# Side-chain edits in a minibinder against a gammaproteobacterial heme-binding protein

The target is a heme-binding protein from Gammaproteobacteria.

Target sequence: MLNQKIVQQLVYSALDIAGHNNQAIAVSVCDTHGELLAFSRMDNVSVQAGLLAQNKAYTSARDRQPSGNLGAWARETGKDLSYWTDSKITGFKGGVPIQRRGQVIGAIGISGLSEDDDEALAEKVIQLVL

Starting minibinder sequence: SPNIVNLVIKDEDDEFRVLLLGRDKDGKPIVEIRKGDTPEEAADAAYEAIGDEDLYASVLAKAKALQ

Modelled complex:
């Protein structure tokens, strides 16, 4: 179970790394149900990037996998994400489940960079804190 | 003087995690994560990454304060 201390460390570490890299991001952390635990949007990051960060975390928690896997599935099959019947599902990279002892305990989502960089930052932040 | 910012975290298993936020000679950002089971191991790992004696001393002091 994610506690508030860990959630704060995840958000602040993402912001610190992005700021150091002269990058601007939105970051979101949610529980195993996809319910929001924390969100931050840096100055000059679009509202849409903020919403997308939340949906990336939501997707990764609900489907228990990185959000980019759903995008890859759509490309490989020729189908689209409406098959999930949930308008909050996104196939963009940048959502990553947070695991402990082989169990998904929540998810983090990052937007504002390239898809690969969003995902890599999410993974790095998990590596640092957990 | 180097622009290296470190953050030291101690996890529930008493492993130290070190975030190193620096810049190379061209001003390009460096982001490194290092780990150690003791304050000394964490400081050694940070030194292996960047090779700065002031960084070593800073990581060591921060890690010892978390014990």
């Amino acid at each position: 179970m994610l506690n508030q201390k860990i959630v704060q460390q995840l958000v602040y570490s993402a912001l610190d790394i992005a700021g150091h890299n002269n990058q601007a991001i939105a970051v979101s952390v949610c529980d195993t149900h996809g319910e929001l635990l924390a969100f931050s949007r840096m100055d000059n990051v679009s509202v849409q990037a903020g919403l997308l960060a939340q949906n990336k975390a939501y997707t990764s928690a609900r489907d228990r996998q990185p959000s980019g896997n759903l995008g890859a599935w759509a490309r490989e099959t020729g189908k689209d994400l409406s098959y999930w019947t949930d308008s909050k599902i996104t196939g963009f990279k940048g959502g990553v489940p947070i695991q402990r002892r082989g169990q998904v305990i929540g998810a983090i989502g990052i937007s504002g960079l390239s898809e690969d960089d969003d995902e890599a930052l999410a993974e790095k932040v998990i590596q640092l804190v957990l | 003087s180097p622009n290296i910012v470190n953050l030291v975290i101690k996890d529930e298993d008493d492993e130290f995690r070190v975030l190193l936020l620096g810049r190379d000679k061209d001003g390009k950002p460096i982001v490194e994560i290092r780990k150690g089971d003791t304050p000394e191991e964490a400081a050694d790992a940070a030194y292996e990454a960047i090779g700065d004696e002031d960084l070593y001393a800073s990581v060591l002091a921060k890690a010892k304060a978390l014990q």

Every structure and every change in binding described here comes from prediction, not from measurement.

## 1. Binder position 21

Lysine in place of Leu21, on the binder's second strand, gives a large predicted loss against the starting design, which remains the template (the best design so far). Leucine rests against Asp16 and His20 on a target helix, whereas the variant cannot be placed reliably. A nearby acid is apparently not enough to make lysine suit this site.

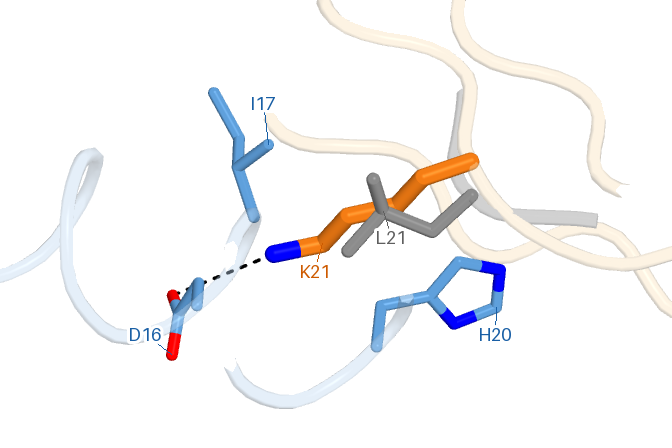
Lysine in place of Leu21, with the old side chain gray, the new one orange, and target Asp16, Ile17 and His20 blue. Throughout, dashed lines are the polar contacts of just the one model drawn; only those that persist from model to model count as bonds in the text.

## 2. Binder position 29

Aspartate in place of Pro29, on the third strand, comes out far behind in the prediction. Proline lies against Asn21 in a target loop, and the variant's position is uncertain. Exchanging a compact ring for a charged group that prefers water may disturb this packing.

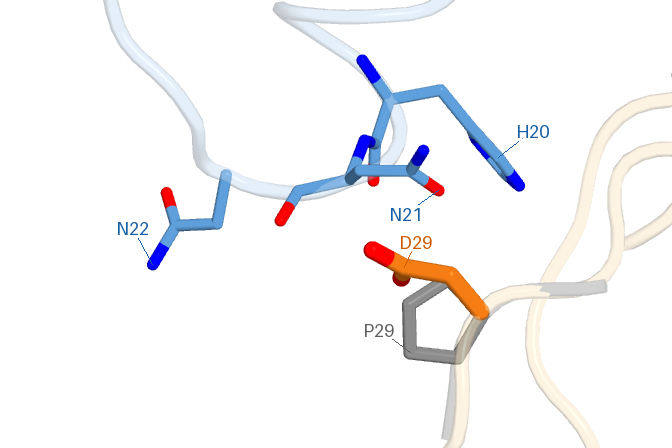
Aspartate in place of Pro29, overlaid on the template's pose beside target His20, Asn21 and Asn22.

## 3. Binder position 33

With histidine in place of Ile33, also on the third strand, the design is predicted to bind much more weakly. Isoleucine meets target Lys124 and Leu128, but no dependable complex emerges with histidine. A polar ring probably matches the hydrocarbon parts of these side chains poorly.

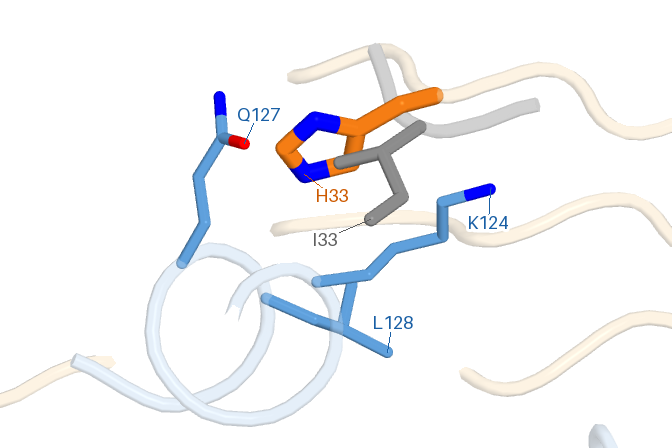
Histidine in place of Ile33, near target Lys124, Gln127 and Leu128.

## 4. Binder positions 12, 21 and 30

Glutamine in place of Glu12, glutamate in place of Leu21 and arginine in place of Ile30 together reduce predicted binding. In the template, loop residue Glu12 forms a salt bridge with target Arg100, Leu21 touches target Asp16 and His20, and the Ile30 backbone hydrogen-bonds to that histidine. The variant has no reliable placement. Repulsion between the new glutamate and target Asp16 is plausible, although no edit is isolated.

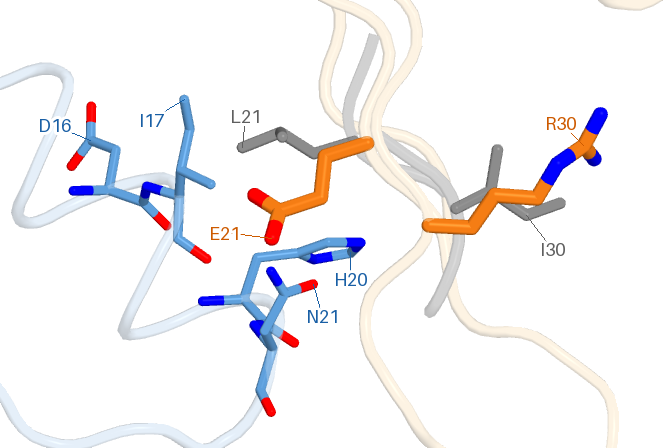
Glutamate in place of Leu21 and arginine in place of Ile30, overlaid on the template's pose beside target Asp16, Ile17, His20 and Asn21.

## 5. Binder positions 17, 21 and 23

Tyrosine in place of Arg17, serine in place of Leu21 and histidine in place of Arg23 produce a large predicted loss. All lie on the second strand, where Arg17 hydrogen-bonds to the target backbone at Gln127, Leu128 and Leu130, and Arg23 does so at His20, which Leu21 also touches. How the variant would sit is unclear, and weaker hydrogen bonding and poorer packing could both contribute.

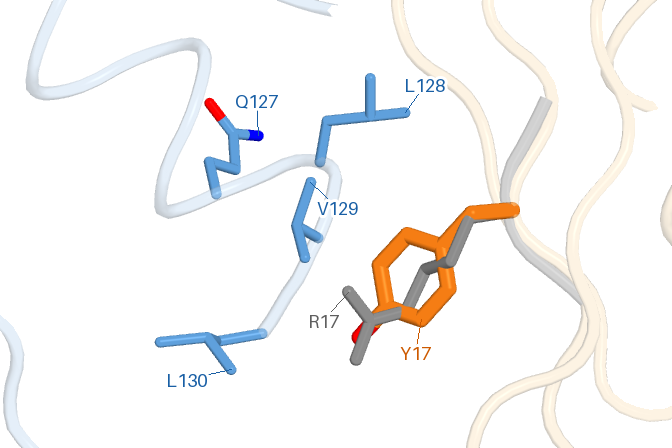
Tyrosine in place of Arg17, overlaid on the template's pose beside target Gln127, Leu128, Val129 and Leu130.

## 6. Binder position 5

Arginine in place of Val5, on the first strand, brings a large predicted gain and enters the template. Valine makes no lasting contact with the target, while arginine forms a salt bridge with target Asp16. Its length and positive charge seem to let it use an acidic site beyond the reach of valine.

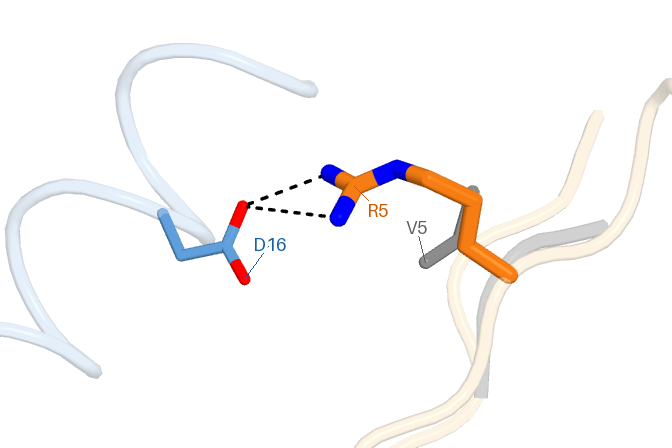
Arginine in place of Val5, near target Asp16.

## 7. Binder position 22

With asparagine in place of Gly22, predicted binding is greatly reduced. This second-strand glycine hydrogen-bonds through its backbone to target His20, and the variant yields no trustworthy arrangement. Asparagine has the same backbone groups, so the difficulty may be crowding or a conformation that glycine adopts more easily.

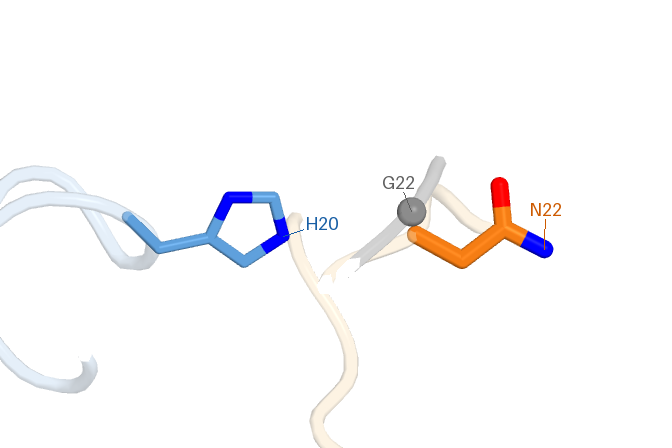
Asparagine in place of Gly22, overlaid on the template's pose beside target His20.

## 8. Binder position 17

Leucine in place of Arg17 comes out far behind in the prediction. Arginine lies against target Leu128 and hydrogen-bonds to the backbone at the end of the target's last helix, where free carbonyl groups generally welcome a positive donor. The variant cannot be positioned with confidence, perhaps because a leucine side chain donates no hydrogen bonds.

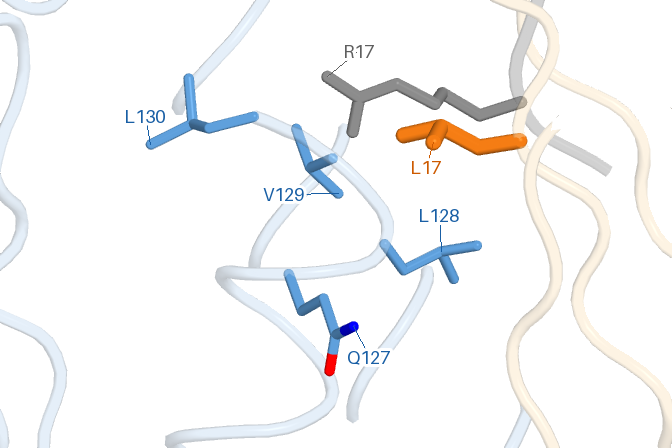
Leucine in place of Arg17, near target Gln127, Leu128, Val129 and Leu130.

## 9. Binder position 12

Proline in place of Glu12 leaves predicted binding essentially unchanged, and the template keeps glutamate. Glutamate touches target Ile6 and pairs with the charge of target Arg100, while proline rests against target Arg100 and Leu130. Either the salt bridge contributes little or the new packing offsets its loss.

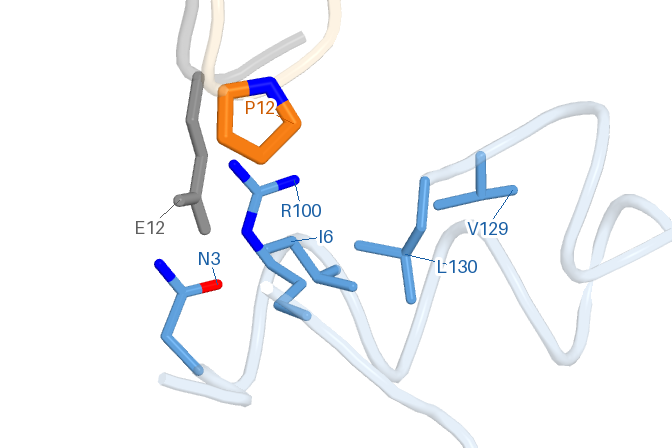
Proline in place of Glu12, near target Asn3, Ile6, Arg100, Val129 and Leu130.

## 10. Binder position 11

With threonine in place of Asp11, on the first strand, the design is predicted to bind much more tightly and becomes the template. Aspartate only grazes target Val129, and threonine brushes target Val129 and Leu130. Meanwhile, binder Arg17 loses its hydrogen bond to the target Leu128 backbone, and binder Val31 parts from target Lys124. These contacts do not explain the gain. Removing a charge near nonpolar residues might help, as might threonine's preference for strands.

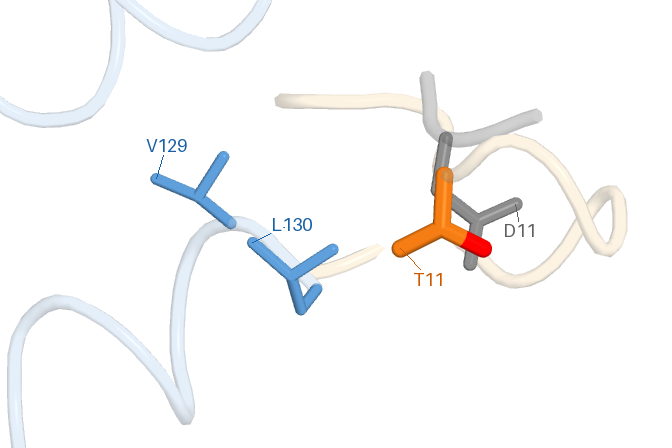
Threonine in place of Asp11, near target Val129 and Leu130.

## 11. Binder position 5

Valine in place of Arg5 gives a predicted loss, so arginine stays. The reversal removes the salt bridge to target Asp16 and supplies no steady contact instead. This suggests that the charge pair remains useful with Thr11 in the binder.

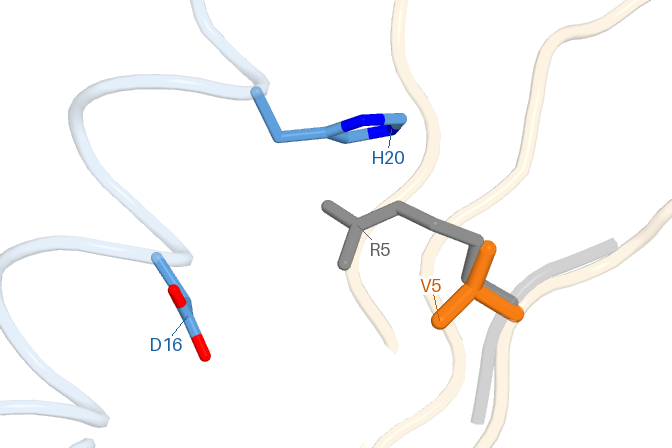
Valine in place of Arg5, near target Asp16 and His20.

## 12. Binder position 29

Glutamine in place of Pro29 comes out behind in the prediction. Proline here touches target His20 and Asn21, but glutamine keeps only Asn21, and binder Arg23 loses its hydrogen bond and packing at His20. New contacts of binder Val31 and Ile33 with target Lys124 and Gln127, respectively, do not compensate. Together with the aspartate variant, this suggests that proline helps organize the surface facing His20.

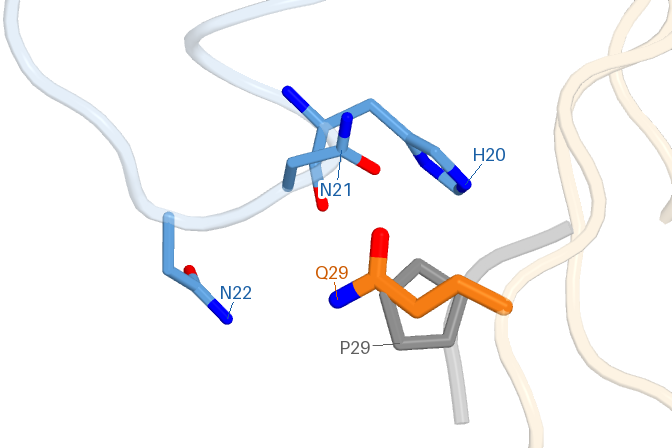
Glutamine in place of Pro29, near target His20, Asn21 and Asn22.

## 13. Binder position 19

A large predicted loss follows from phenylalanine in place of Leu19. From the second strand, leucine nestles against target Ile17 and Leu128, both in helices, whereas the variant finds no convincing placement. Since both side chains are hydrophobic, the likelier problem is the size and flat shape of the ring.

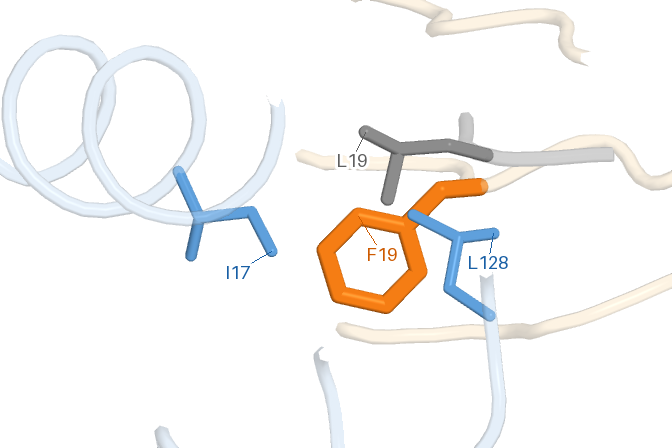
Phenylalanine in place of Leu19, near target Ile17 and Leu128.

## 14. Binder positions 13, 21 and 23

With glutamate in place of Asp13, isoleucine in place of Leu21 and lysine in place of Arg23, the design is predicted to bind far worse. Loop residue Asp13 forms salt bridges with target Arg100 and Arg101, but glutamate merely skims Arg100. Isoleucine keeps target His20 and adds Ile17, while lysine loses arginine's hold on His20.

Elsewhere, binder Arg5 gains a hydrogen bond to target His20 as binder Gly22 loses its own, among other shifts. These conservative edits apparently alter the wider fit, though none can be blamed alone.

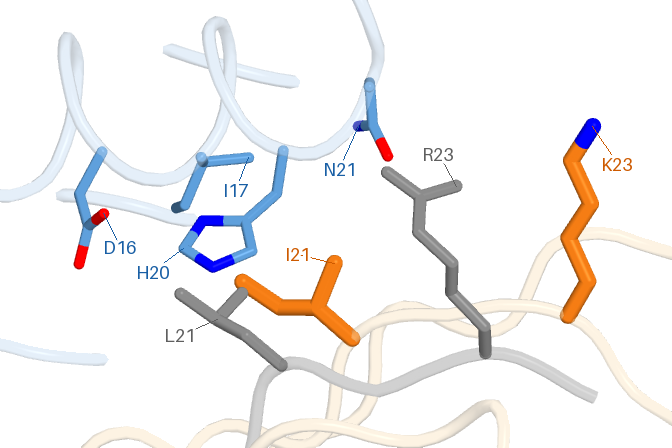
Isoleucine in place of Leu21 and lysine in place of Arg23, near target Asp16, Ile17, His20 and Asn21.

## 15. Binder positions 7, 14 and 20

Valine in place of Leu7, glycine in place of Asp14 and isoleucine in place of Leu20 improve predicted binding, and all enter the template. On the first strand, Leu7 lightly touches target Ser13 and Leu128, and valine just reaches target Asp16. The other two positions, on the second strand, make no persistent target contact before or after. The contacts leave the gain unexplained, and it belongs to the edits as a group.

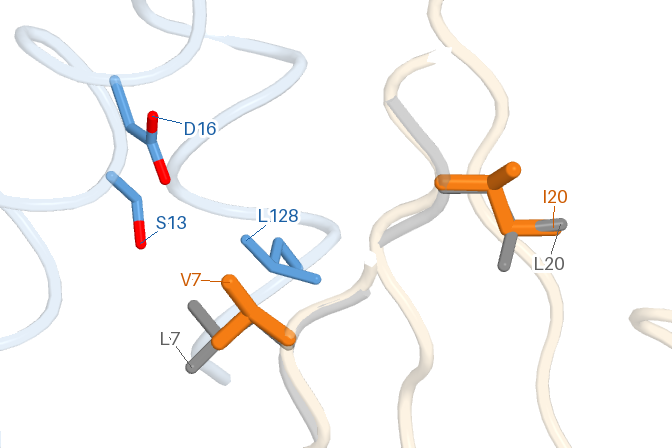
Valine in place of Leu7 and isoleucine in place of Leu20, with target Ser13, Asp16 and Leu128.

## 16. Binder position 17

With threonine in place of Arg17, the design is predicted to bind more weakly. Arginine hydrogen-bonds to the target backbone at Gln127 and Leu130, whereas threonine bonds at Leu128 and preserves the packing there. Binder Lys35 picks up the Gln127 backbone, and binder Glu12 loses a hydrogen bond to target Asn3. A short, neutral donor seems to replace arginine only in part.

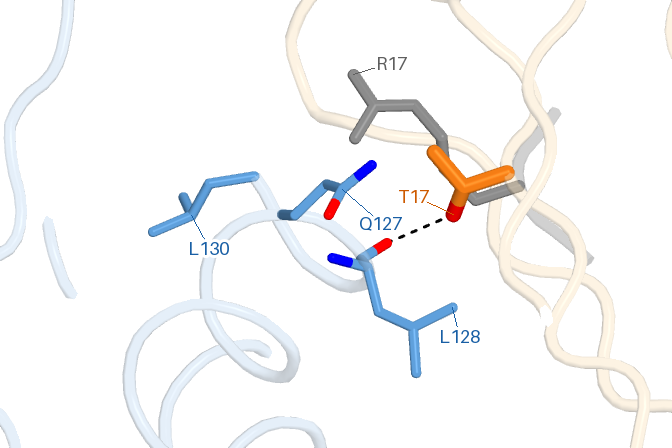
Threonine in place of Arg17, near target Gln127, Leu128 and Leu130.

## 17. Binder position 33

Aspartate in place of Ile33 sharply reduces predicted binding. Isoleucine now lies against target Lys124, Gln127 and Leu128, and the variant's arrangement is unresolved. As with histidine, a polar group appears unable to replace hydrophobic packing, even when its charge complements the nearby lysine.

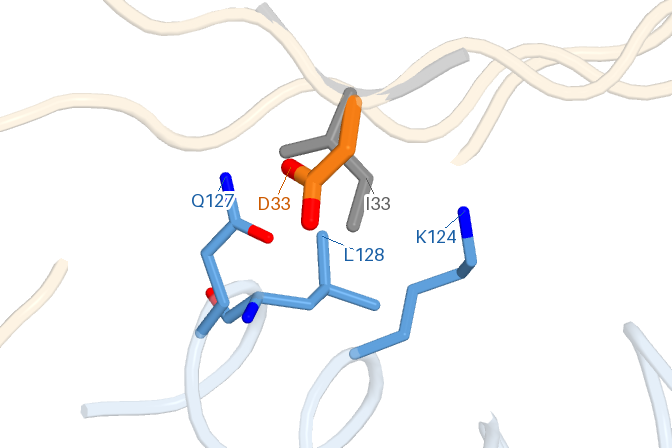
Aspartate in place of Ile33, overlaid on the template's pose beside target Lys124, Gln127 and Leu128.

## 18. Binder position 12

Proline in place of Glu12, tried on the current template, comes out about level in the prediction and is not retained. It gives up the hydrogen bond to target Asn3 and the salt bridge to target Arg100, but still touches Ile6 and Arg100 and adds Leu130. Binder Ile9 shifts from target Gln9 to Val129, and target Leu130 gains packing from binder Thr11 while losing its hydrogen bond with binder Arg17. Added packing may balance the lost polar contacts.

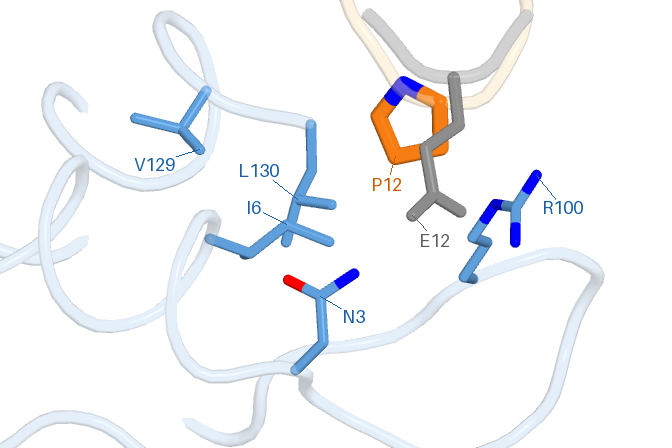
Proline in place of Glu12, with target Asn3, Ile6, Arg100, Val129 and Leu130.

## What the predictions favor

The best design overall is the template from trial 15, which is predicted to bind far better than the start. It carries forward Arg5, Val7, Thr11, Gly14 and Ile20.

Final sequence: SPNIRNVVIKTEDGEFRVLILGRDKDGKPIVEIRKGDTPEEAADAAYEAIGDEDLYASVLAKAKALQ

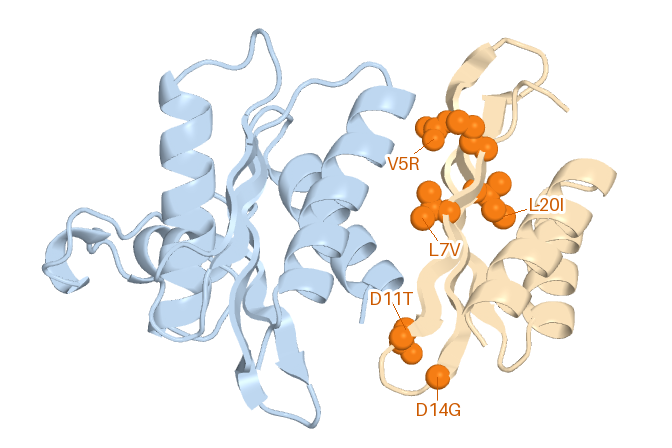
The final complex, with the target pale blue, the binder pale orange and side chains that differ from the start as orange spheres.

The predictions favor aliphatic binder side chains against the target helices: Leu19 against Ile17 and Leu128, Leu21 against His20, and Ile33 against Lys124, Gln127 and Leu128. Binder Ile9 and Val31 extend this surface but are untested. Around it, the predictions favor arginine at binder position 5 to pair with target Asp16, and at position 17 to reach the backbone at the target's C terminus. Glycine at 22 and proline at 29 are preferred near target His20, and threonine is preferred to aspartate at 11. Support for binder Asp13, facing target Arg100 and Arg101, and for binder Arg23, facing His20, comes only from combined edits. Position 12 accepts either glutamate or proline.

The predictions disfavor charge at binder position 21, polar residues at 29 and 33, phenylalanine at 19, asparagine at 22, and shorter, neutral side chains at 17.